The surface covered by the binder, a nanobody, lay on a bacterial single-stranded DNA-binding protein. It took in a pair of strands, the loops beside them and a neighbouring helix, and it mixed acidic and basic side chains with hydrophobic ones and exposed backbone. Structures and outcomes alike were computed, not measured, so every verdict on binding is a prediction from a modelled interface.

The target sequence was: MSQYSINRVVLVGRLTQDPELRALPSGTSVCAMRIACNSRQRDADGTYSERPNYFDVSSFGAAGENVAEFMRKGSRVAIDGRLEWREWEAEQKKRQAVSIVADSVMFLDSPGERRAEEGGELAGVGAGGADDGLDF

The starting nanobody was: QVQLVESGGGLVQVGGSLRLSCVVSGSISRIHAMGWYRQAPGKRREMVADITRRGRTYYAGSVKGRFTISRDNAKKTSYLQMNNVKPEDTGVYYCRLLSRGTYWGQGTQVTVSS

Computed backbone of the complex, before any changes:
Amino acid sequence: MSQYSINRVVLVGRLTQDPELRALPSGTSVCAMRIACNSRQRDADGTYSERPNYFDVSSFGAAGENVAEFMRKGSRVAIDGRLEWREWEAEQKKRQAVSIVADSVMFLDSPGERRAEEGGELAGVGAGGADDGLDF
Amino acid sequence: QVQLVESGGGLVQVGGSLRLSCVVSGSISRIHAMGWYRQAPGKRREMVADITRRGRTYYAGSVKGRFTISRDNAKKTSYLQMNNVKPEDTGVYYCRLLSRGTYWGQGTQVTVSS
């Protein structure tokens, strides 16, 4: 038996849709995220293009409830978690899937950026006076 | 100060139909999911159905195809339409709400008689 099983996933990306919270039969909350985390690919002419990657990530309990409350489509997020593999039978075929379970979720948007995405009208009202949303 | 009030329970004959309602009142943040659970005498409370904010539904295998969950966000209400009821559907039905935290109703009795 190997003592050195390592299973860690680290992603920084953006949600492709609003996160969605539901209850499992056990009563535990689970929040589903789909995260775009693009790779760069060098083209034949030496320039770079982006290759899209989309990952399904689950966050459980209070962490998942916070994701659902505060994040939206386009929110920038960092994930520290693990892969989970599962297998099942459907339509007389074995199916398998790999998903990501978040151990930590980090909200990476600034307060000003979040406000602009949710209410662009308010960004125009803040001209001239208010904090530009720059917190460190 | 959040209240969940179930209604629509009662007696129903095998093969019949019943519609449960759950109205949310009080000051509450975003309602992420609403659901229905049930508890038969001597058994543990089990999930019956859940509906997300965007309307995706999930059902227990024992009720799939017979029960339909829906929600009216303007009225802060969820509904459980129970069709073709069976004796094993007898129990207390509880409304559940996911928001900043979990909230439960007081329950409404459903009794299926032959």
């Amino acid at each position: 038996m190997s003592q050195y099983s390592i299973n860690r996933v680290v992603l920084v990306g953006r949600l492709t849709q609003d996160p969605e919270l539901r209850a499992l039969p056990s009563g535990t909350s689970v929040c589903a995220m789909r995260i775009a985390c693009n790779s760069r690919q060098r083209d034949a002419d030496g320039t770079y293009s982006e290759r899209p990657n989309y990952f399904d990530v689950s966050s459980f309990g209070a962490a998942g409830e916070n994701v659902a409350e505060f994040m939206r489509k386009g929110s920038r997020v960092a994930i520290d978690g693990r892969l989970e593999w599962r297998e099942w039978e459907a339509e007389q075929k074995k199916r398998q899937a790999v998903s990501i379970v978040a151990d930590s979720v980090m909200f990476l948007d600034s307060p000003g950026e979040r406000r602009a995405e949710e209410g662009g009208e308010l960004a125009g009202v803040g001209a001239g006076g208010a904090d530009d949303g720059l917190d460190f | 100060q959040v209240q969940l009030v179930e209604s629509g329970g009662g007696l129903v004959q095998v093969g019949g139909s019943l519609r449960l309602s759950c109205v949310v009142s009080g000051s509450i943040s975003r309602i992420h999911a609403m659901g229905w659970y049930r508890q038969a005498p001597g058994k543990r409370r089990e999930m019956v159905a859940d509906i997300t904010r965007r309307g995706r539904t999930y059902y227990a295998g024992s009720v799939k195809g017979r029960f339909t969950i829906s929600r009216d966000n303007a009225k802060k209400t969820s509904y459980l339409q129970m069709n073709n009821v069976k004796p094993e559907d007898t129990g207390v039905y509880y409304c559940r709400l996911l928001s900043r935290g979990t909230y439960w109703g007081q329950g409404t009795q459903v009794t299926v008689s032959s």

Numbering runs sequentially along each chain, not by an antibody scheme, and residues belong to the binder unless marked as the target's.

At the start, H32 in CDR1 rested against target L21 and A68 and hydrogen-bonded to target E69, while R30 sat near the like charge of target R72. CDR2 lined the target's first strand and the loop before it, with T52 and R56 engaging target E20. Framework M47 lay against target P25. In CDR3, L98 covered target L21, R22 and A23, R96 reached target G27, and R100 leaned on target E69.

The variant H32Y/L98W/G101Y was a much poorer predicted binder than the starting design. It could not be placed reliably on the target. H32 and L98 had both fitted against target L21, and G101 in CDR3 had grazed target E65. Larger aromatic rings may have crowded this region, though no single swap could be blamed.

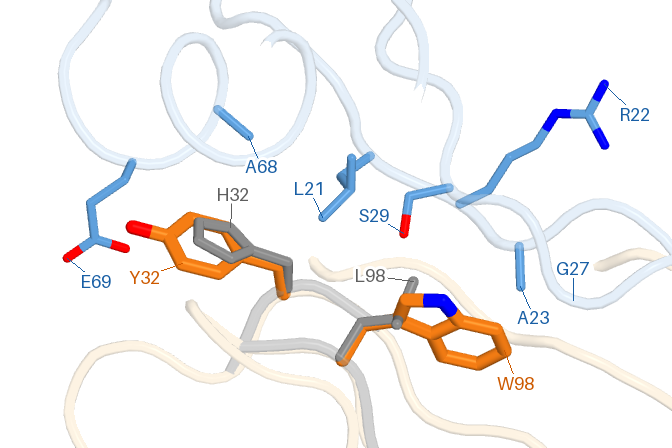
H32Y and L98W, laid onto the earlier pose near target L21, A23 and E69, with old side chains gray, new ones orange and target residues blue. Dashes in these pictures mark polar contacts in a single prediction; the description keeps to bonds found in a majority of the models.

R56N, in CDR2, left predicted binding about the same. Arginine had formed a salt bridge with target E20, and asparagine offered a hydrogen bond to the same residue. A neutral donor apparently served as well as a positive charge here. The starting design was kept.

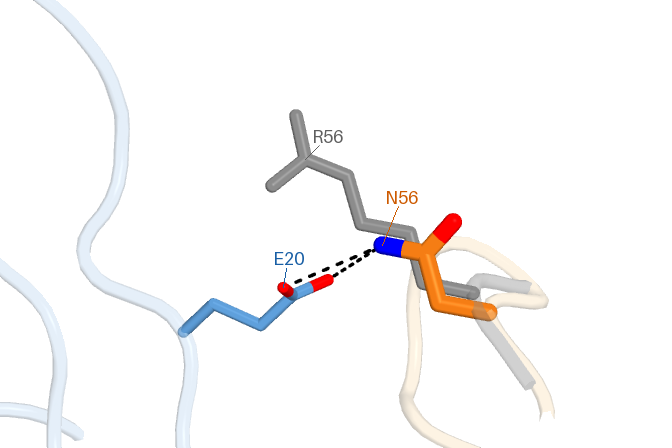
R56N beside target E20.

With R30H/Y58R/L98F, the nanobody became a far poorer predicted binder. No dependable pose emerged. Replacing R30 might have eased repulsion from target R72, but Y58R put a positive charge where tyrosine had lain against target R22, and L98F put a rigid ring in the leucine's place. Either could have outweighed any relief.

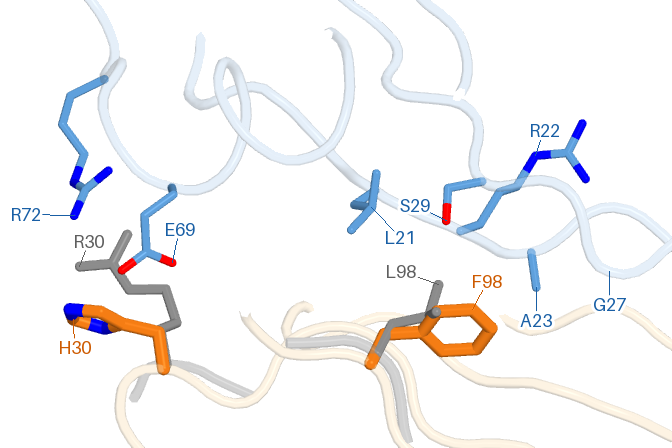
R30H and L98F, laid onto the earlier pose near target L21, A23 and R72.

S29A/R56L/R96H gave a poorer predicted binder. Position 29 in CDR1 lost its faint touch on target E69, and L56 made no lasting contact. H96 only brushed target A23 and G27, whereas the longer arginine had hydrogen-bonded to the backbone of that glycine. R54 also lost its bond to the backbone of target D18. A new salt bridge from R100 to target E69 apparently did not make up for these losses.

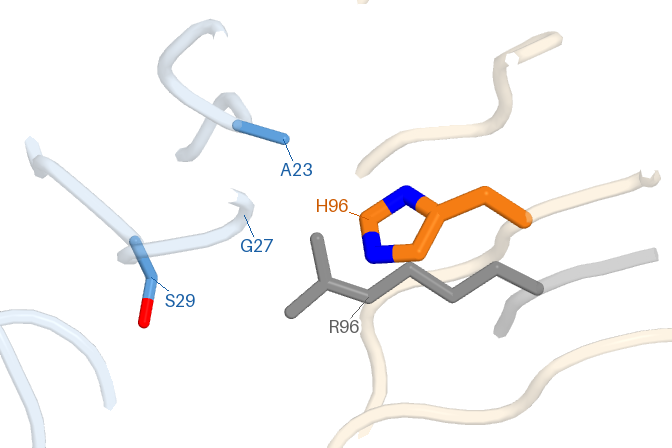
R96H near target A23, G27 and S29.

A much poorer predicted binder came from S29A/H32T/A33I, all in CDR1. Its position on the target was uncertain. H32 had bridged target L21 and the helix, while A33 had just reached target L21 and R22. Threonine and isoleucine branch close to the backbone and may have fitted badly there, although neither was tested alone.

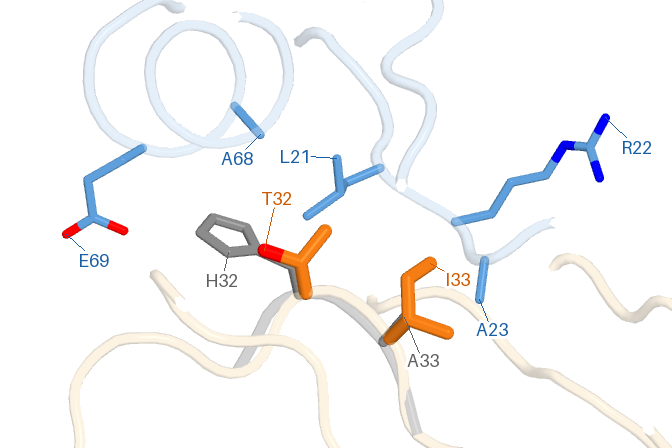
H32T and A33I, laid onto the earlier pose near target L21, R22 and A68.

T102R, in CDR3, made neither a better nor a poorer predicted binder. Threonine had made no stable contact, and arginine reached a salt bridge with target E65. The charges were complementary, but exposed salt bridges often gain little over contact with water. The starting design remained the best so far.

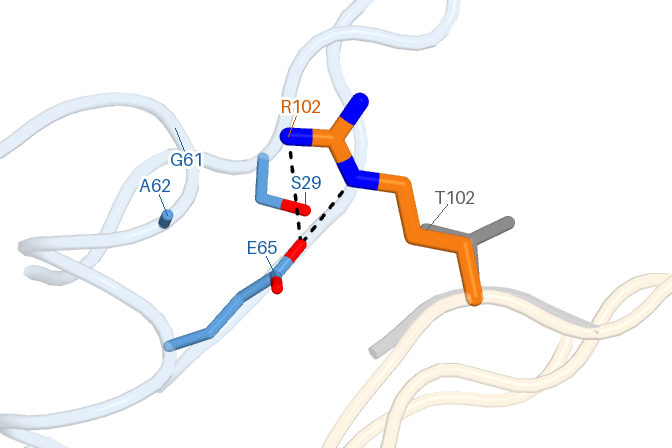
T102R near target S29 and E65, with the old binder laid onto the new pose.

R54A/S99N/T102R was a better predicted binder and became the best design so far. In CDR2, A54 gave up the arginine's bond to the backbone of target D18 and only skimmed target E20. In CDR3, N99 came lightly against target L21, E65 and E69, where serine had made no steady contact. R102 paired with target E65 and also hydrogen-bonded to target S29 and the backbone of target G27, linking the helix to the strands.

Elsewhere, R100 settled against target E65 and hydrogen-bonded to target N66, and R30 came to rest on target R72. Since T102R alone had changed little, the gain presumably needed one or both of the other swaps. All three were carried forward.

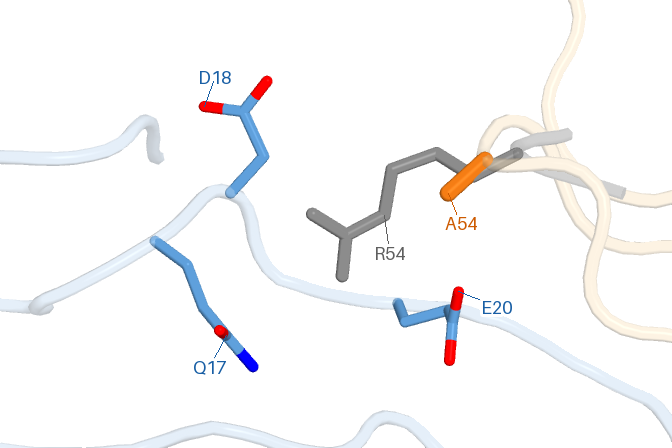
R54A near target Q17, D18 and E20.

Adding A54H/L98T/N99K produced a poorer predicted binder. H54 grazed target D18, P19 and E20, T98 kept the leucine's contacts with target L21, R22 and A23, and K99 gained a salt bridge to target E69. These contacts did not explain the decline, though the smaller, more polar threonine may have covered its patch less well.

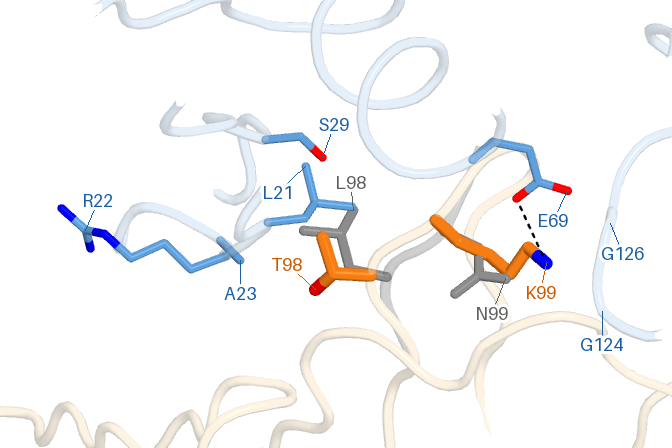
L98T and N99K near target L21, A23 and E69.

R56V/G101I/R102Y proved a far poorer predicted binder than the best design so far. It found no convincing placement. The swaps removed the arginines that had paired with target E20 and E65, along with R102's bonds to target G27 and S29. G101 had bonded to target E65 through its backbone, a close approach that isoleucine might have hindered.

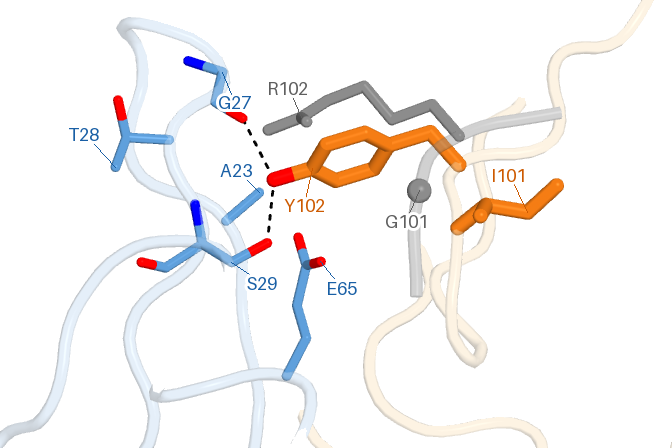
R102Y and G101I near target G27, S29 and E65.

The single swap H32N yielded a better predicted binder and was carried forward. Histidine had rested on target L21 and A68 and, in the best design so far, had bonded to the backbone of that alanine. Asparagine retained only the contact with target L21, while D50 in CDR2 gained contact with target R22. The benefit belonged to this swap, perhaps because a smaller polar side chain let the surrounding loops seat more comfortably.

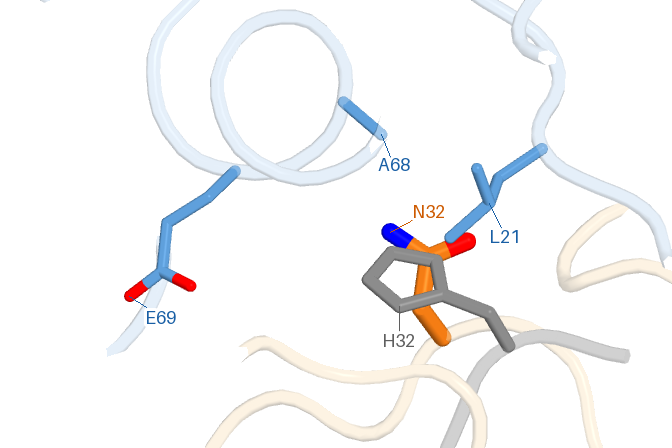
H32N near target L21, A68 and E69.

N32Y/R53S/R102T made a poorer predicted binder. Y32 lost hold of target L21, T102 lost the salt bridge with target E65, and position 53 in CDR2 had no steady partner before or after. The nanobody shifted: S29 bonded to target E69 and I31 met target D18 and P19, while D50 left target R22 and A23. This was consistent with tyrosine being too large at position 32, but the loss of R102 could also have contributed.

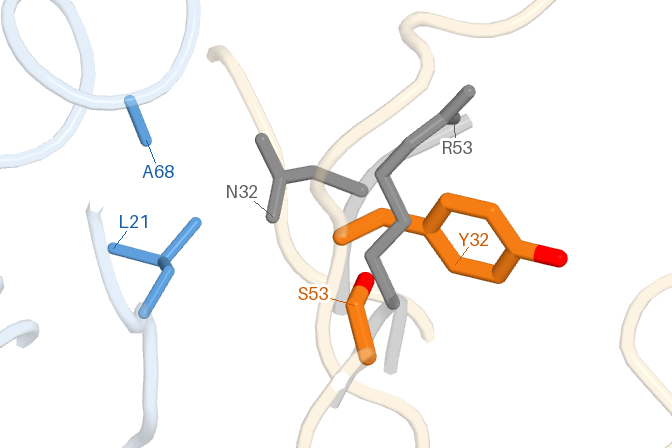
N32Y and R53S, with target L21 and A68.

The variant S29I/R56K/R96T was also a poorer predicted binder. Position 29 stayed out of contact. K56 kept the positive charge but only grazed target E20, and T96 no longer reached the backbone of target G27. M47 and D50 lost their contacts along target R22, A23 and P25, although G101 gained a backbone bond to target E65. As with R96H, shortening residue 96 may have loosened this side of the interface.

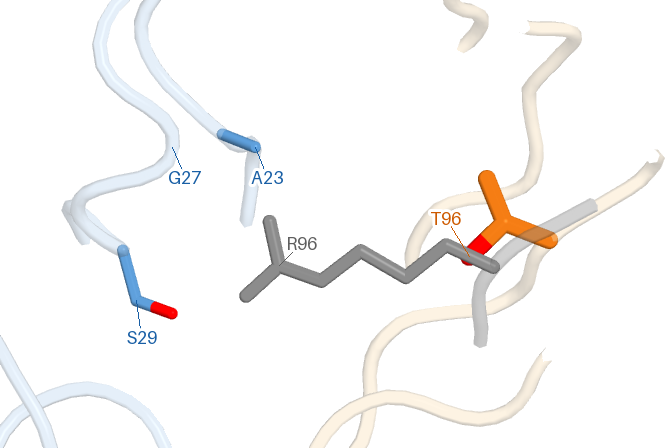
R96T near target A23, G27 and S29.

A33S/R56G/T57P gave a better predicted binder, and all three swaps entered the best design so far. S33 lightly touched target A23 as well as target L21 and R22. G56 abandoned the salt bridge with target E20, and position 57 in CDR2 remained out of contact.

The gains appeared nearby. The backbone of A54 bonded to target E20, M47 spread onto target L24, and Y58 moved from target R22 to P25, while D50 let go of target A23. Flexible glycine beside rigid proline may have reshaped CDR2, but the credit could not be divided among the swaps.

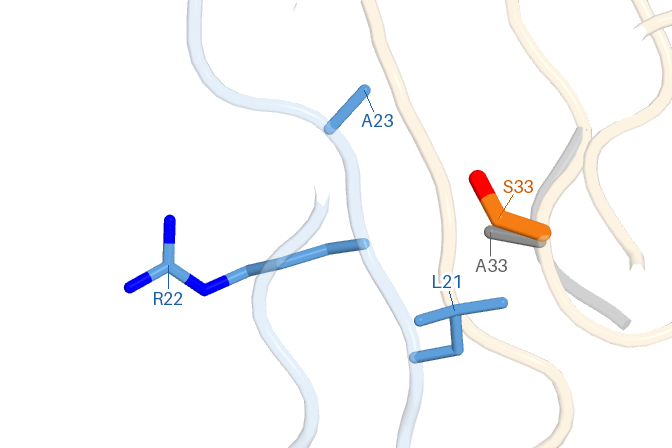
A33S near target L21, R22 and A23, with the old binder laid onto the new pose.

N99Y alone made a much poorer predicted binder. No reliable pose was found. Asparagine had sat lightly against target L21, E65 and E69, where strand met helix, and the likeliest reading was that this junction had no room for an aromatic ring. Even a residue with faint contacts could therefore be tightly constrained.

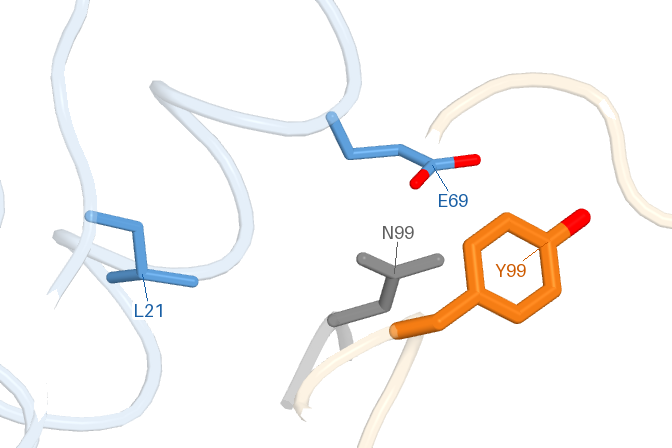
N99Y, laid onto the earlier pose near target L21 and E69.

N99W/R100G/G101A likewise gave a far poorer predicted binder. Its placement was unresolved. Besides bringing a still larger ring to position 99, it removed the arginine that had lain along target E65, E69 and F70 and bonded to target N66. It also added a methyl group where the backbone of G101 had met target E65. Any of these could have disturbed the grip on the helix.

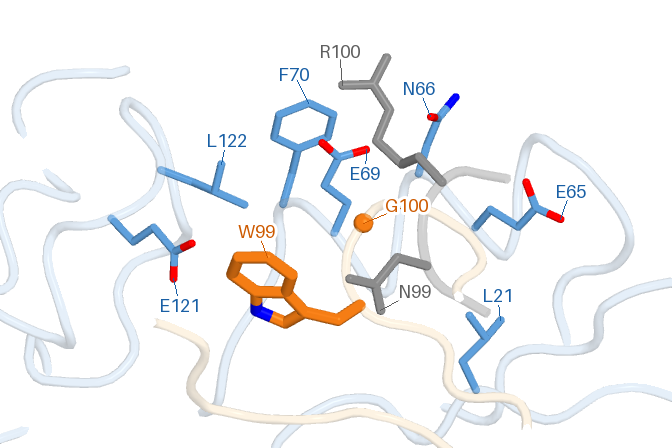
R100G and N99W near target E65, N66, E69 and F70.

With N32H/L98D/R102T, the result was a much poorer predicted binder. The model settled on no trustworthy pose. N32, by then against target L21 and A68, reverted to the less favored histidine, and R102's links to target G27, S29 and E65 were removed. Aspartate replaced a leucine lying on target L21, A23 and E65, probably a costly place for a negative charge.

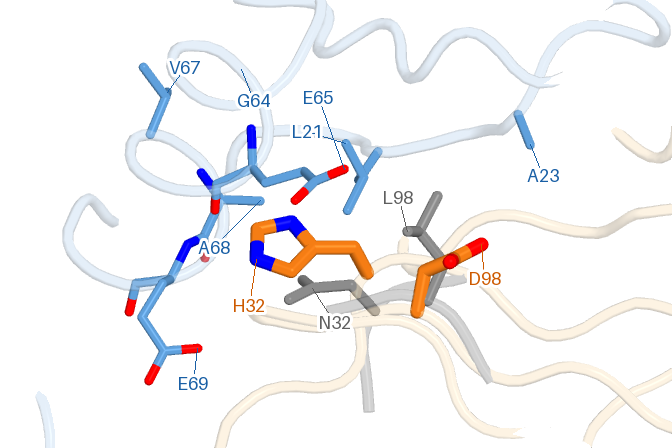
L98D and N32H, laid onto the earlier pose near target L21, E65 and A68.

R53N/R100Q/G101Q was a far poorer predicted binder as well. It too lacked a credible pose. R53 had merely brushed target E20, so the CDR3 swaps seemed the likelier cause. Glutamine lacked the charge and reach of R100 beside the acidic helix, and at position 101 it added bulk next to the backbone bond with target E65.

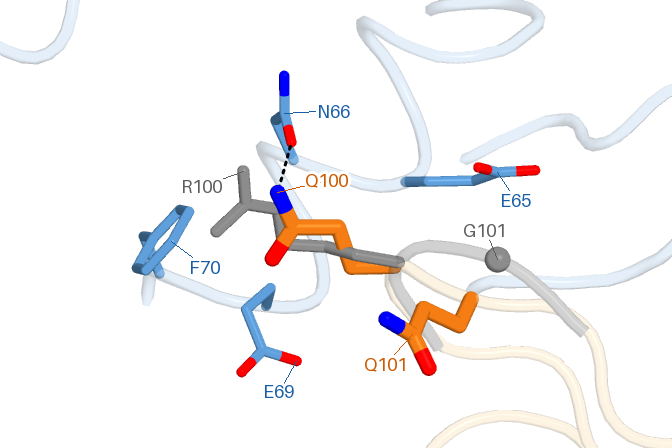
R100Q and G101Q near target E65, N66, E69 and F70.

The best design overall carried H32N/A33S/R54A/R56G/T57P/S99N/T102R. It was a far better predicted binder than the start, with a confidently modelled interface.

Its sequence was: QVQLVESGGGLVQVGGSLRLSCVVSGSISRINSMGWYRQAPGKRREMVADITRAGGPYYAGSVKGRFTISRDNAKKTSYLQMNNVKPEDTGVYYCRLLNRGRYWGQGTQVTVSS

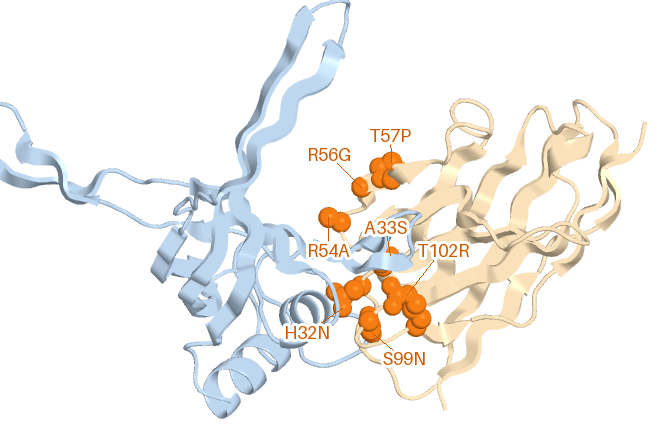
The whole final complex, with the target pale blue, the binder pale orange and side chains that differ from the start as orange spheres.

Taken together, the predictions favored a hydrophobic centre of modest size, with L98 on target L21 and A23 and compact, polar asparagines at positions 32 and 99. Along the target's acidic helix, they favored arginine at 100, glycine at 101 and, in combination with other swaps, an arginine at 102 linking target E65 to G27 and S29. On the strand side, M47 and Y58 covered target P25, D50 met target R22, and T52 and the backbone of A54 bonded to target E20, with no need for a charge at 54 or 56. R30 paired with target D18 despite lying close to target R72.

The clearest thing to avoid was an aromatic ring at 99. The predictions also went against variants with large rings at 32 or 98, a polar or charged replacement for L98, a side chain at 101, or the loss of arginine at 96, 100 or 102, though that evidence came from combined swaps. Overall, they favored a close, uncrowded fit over added bulk or an extra salt bridge alone.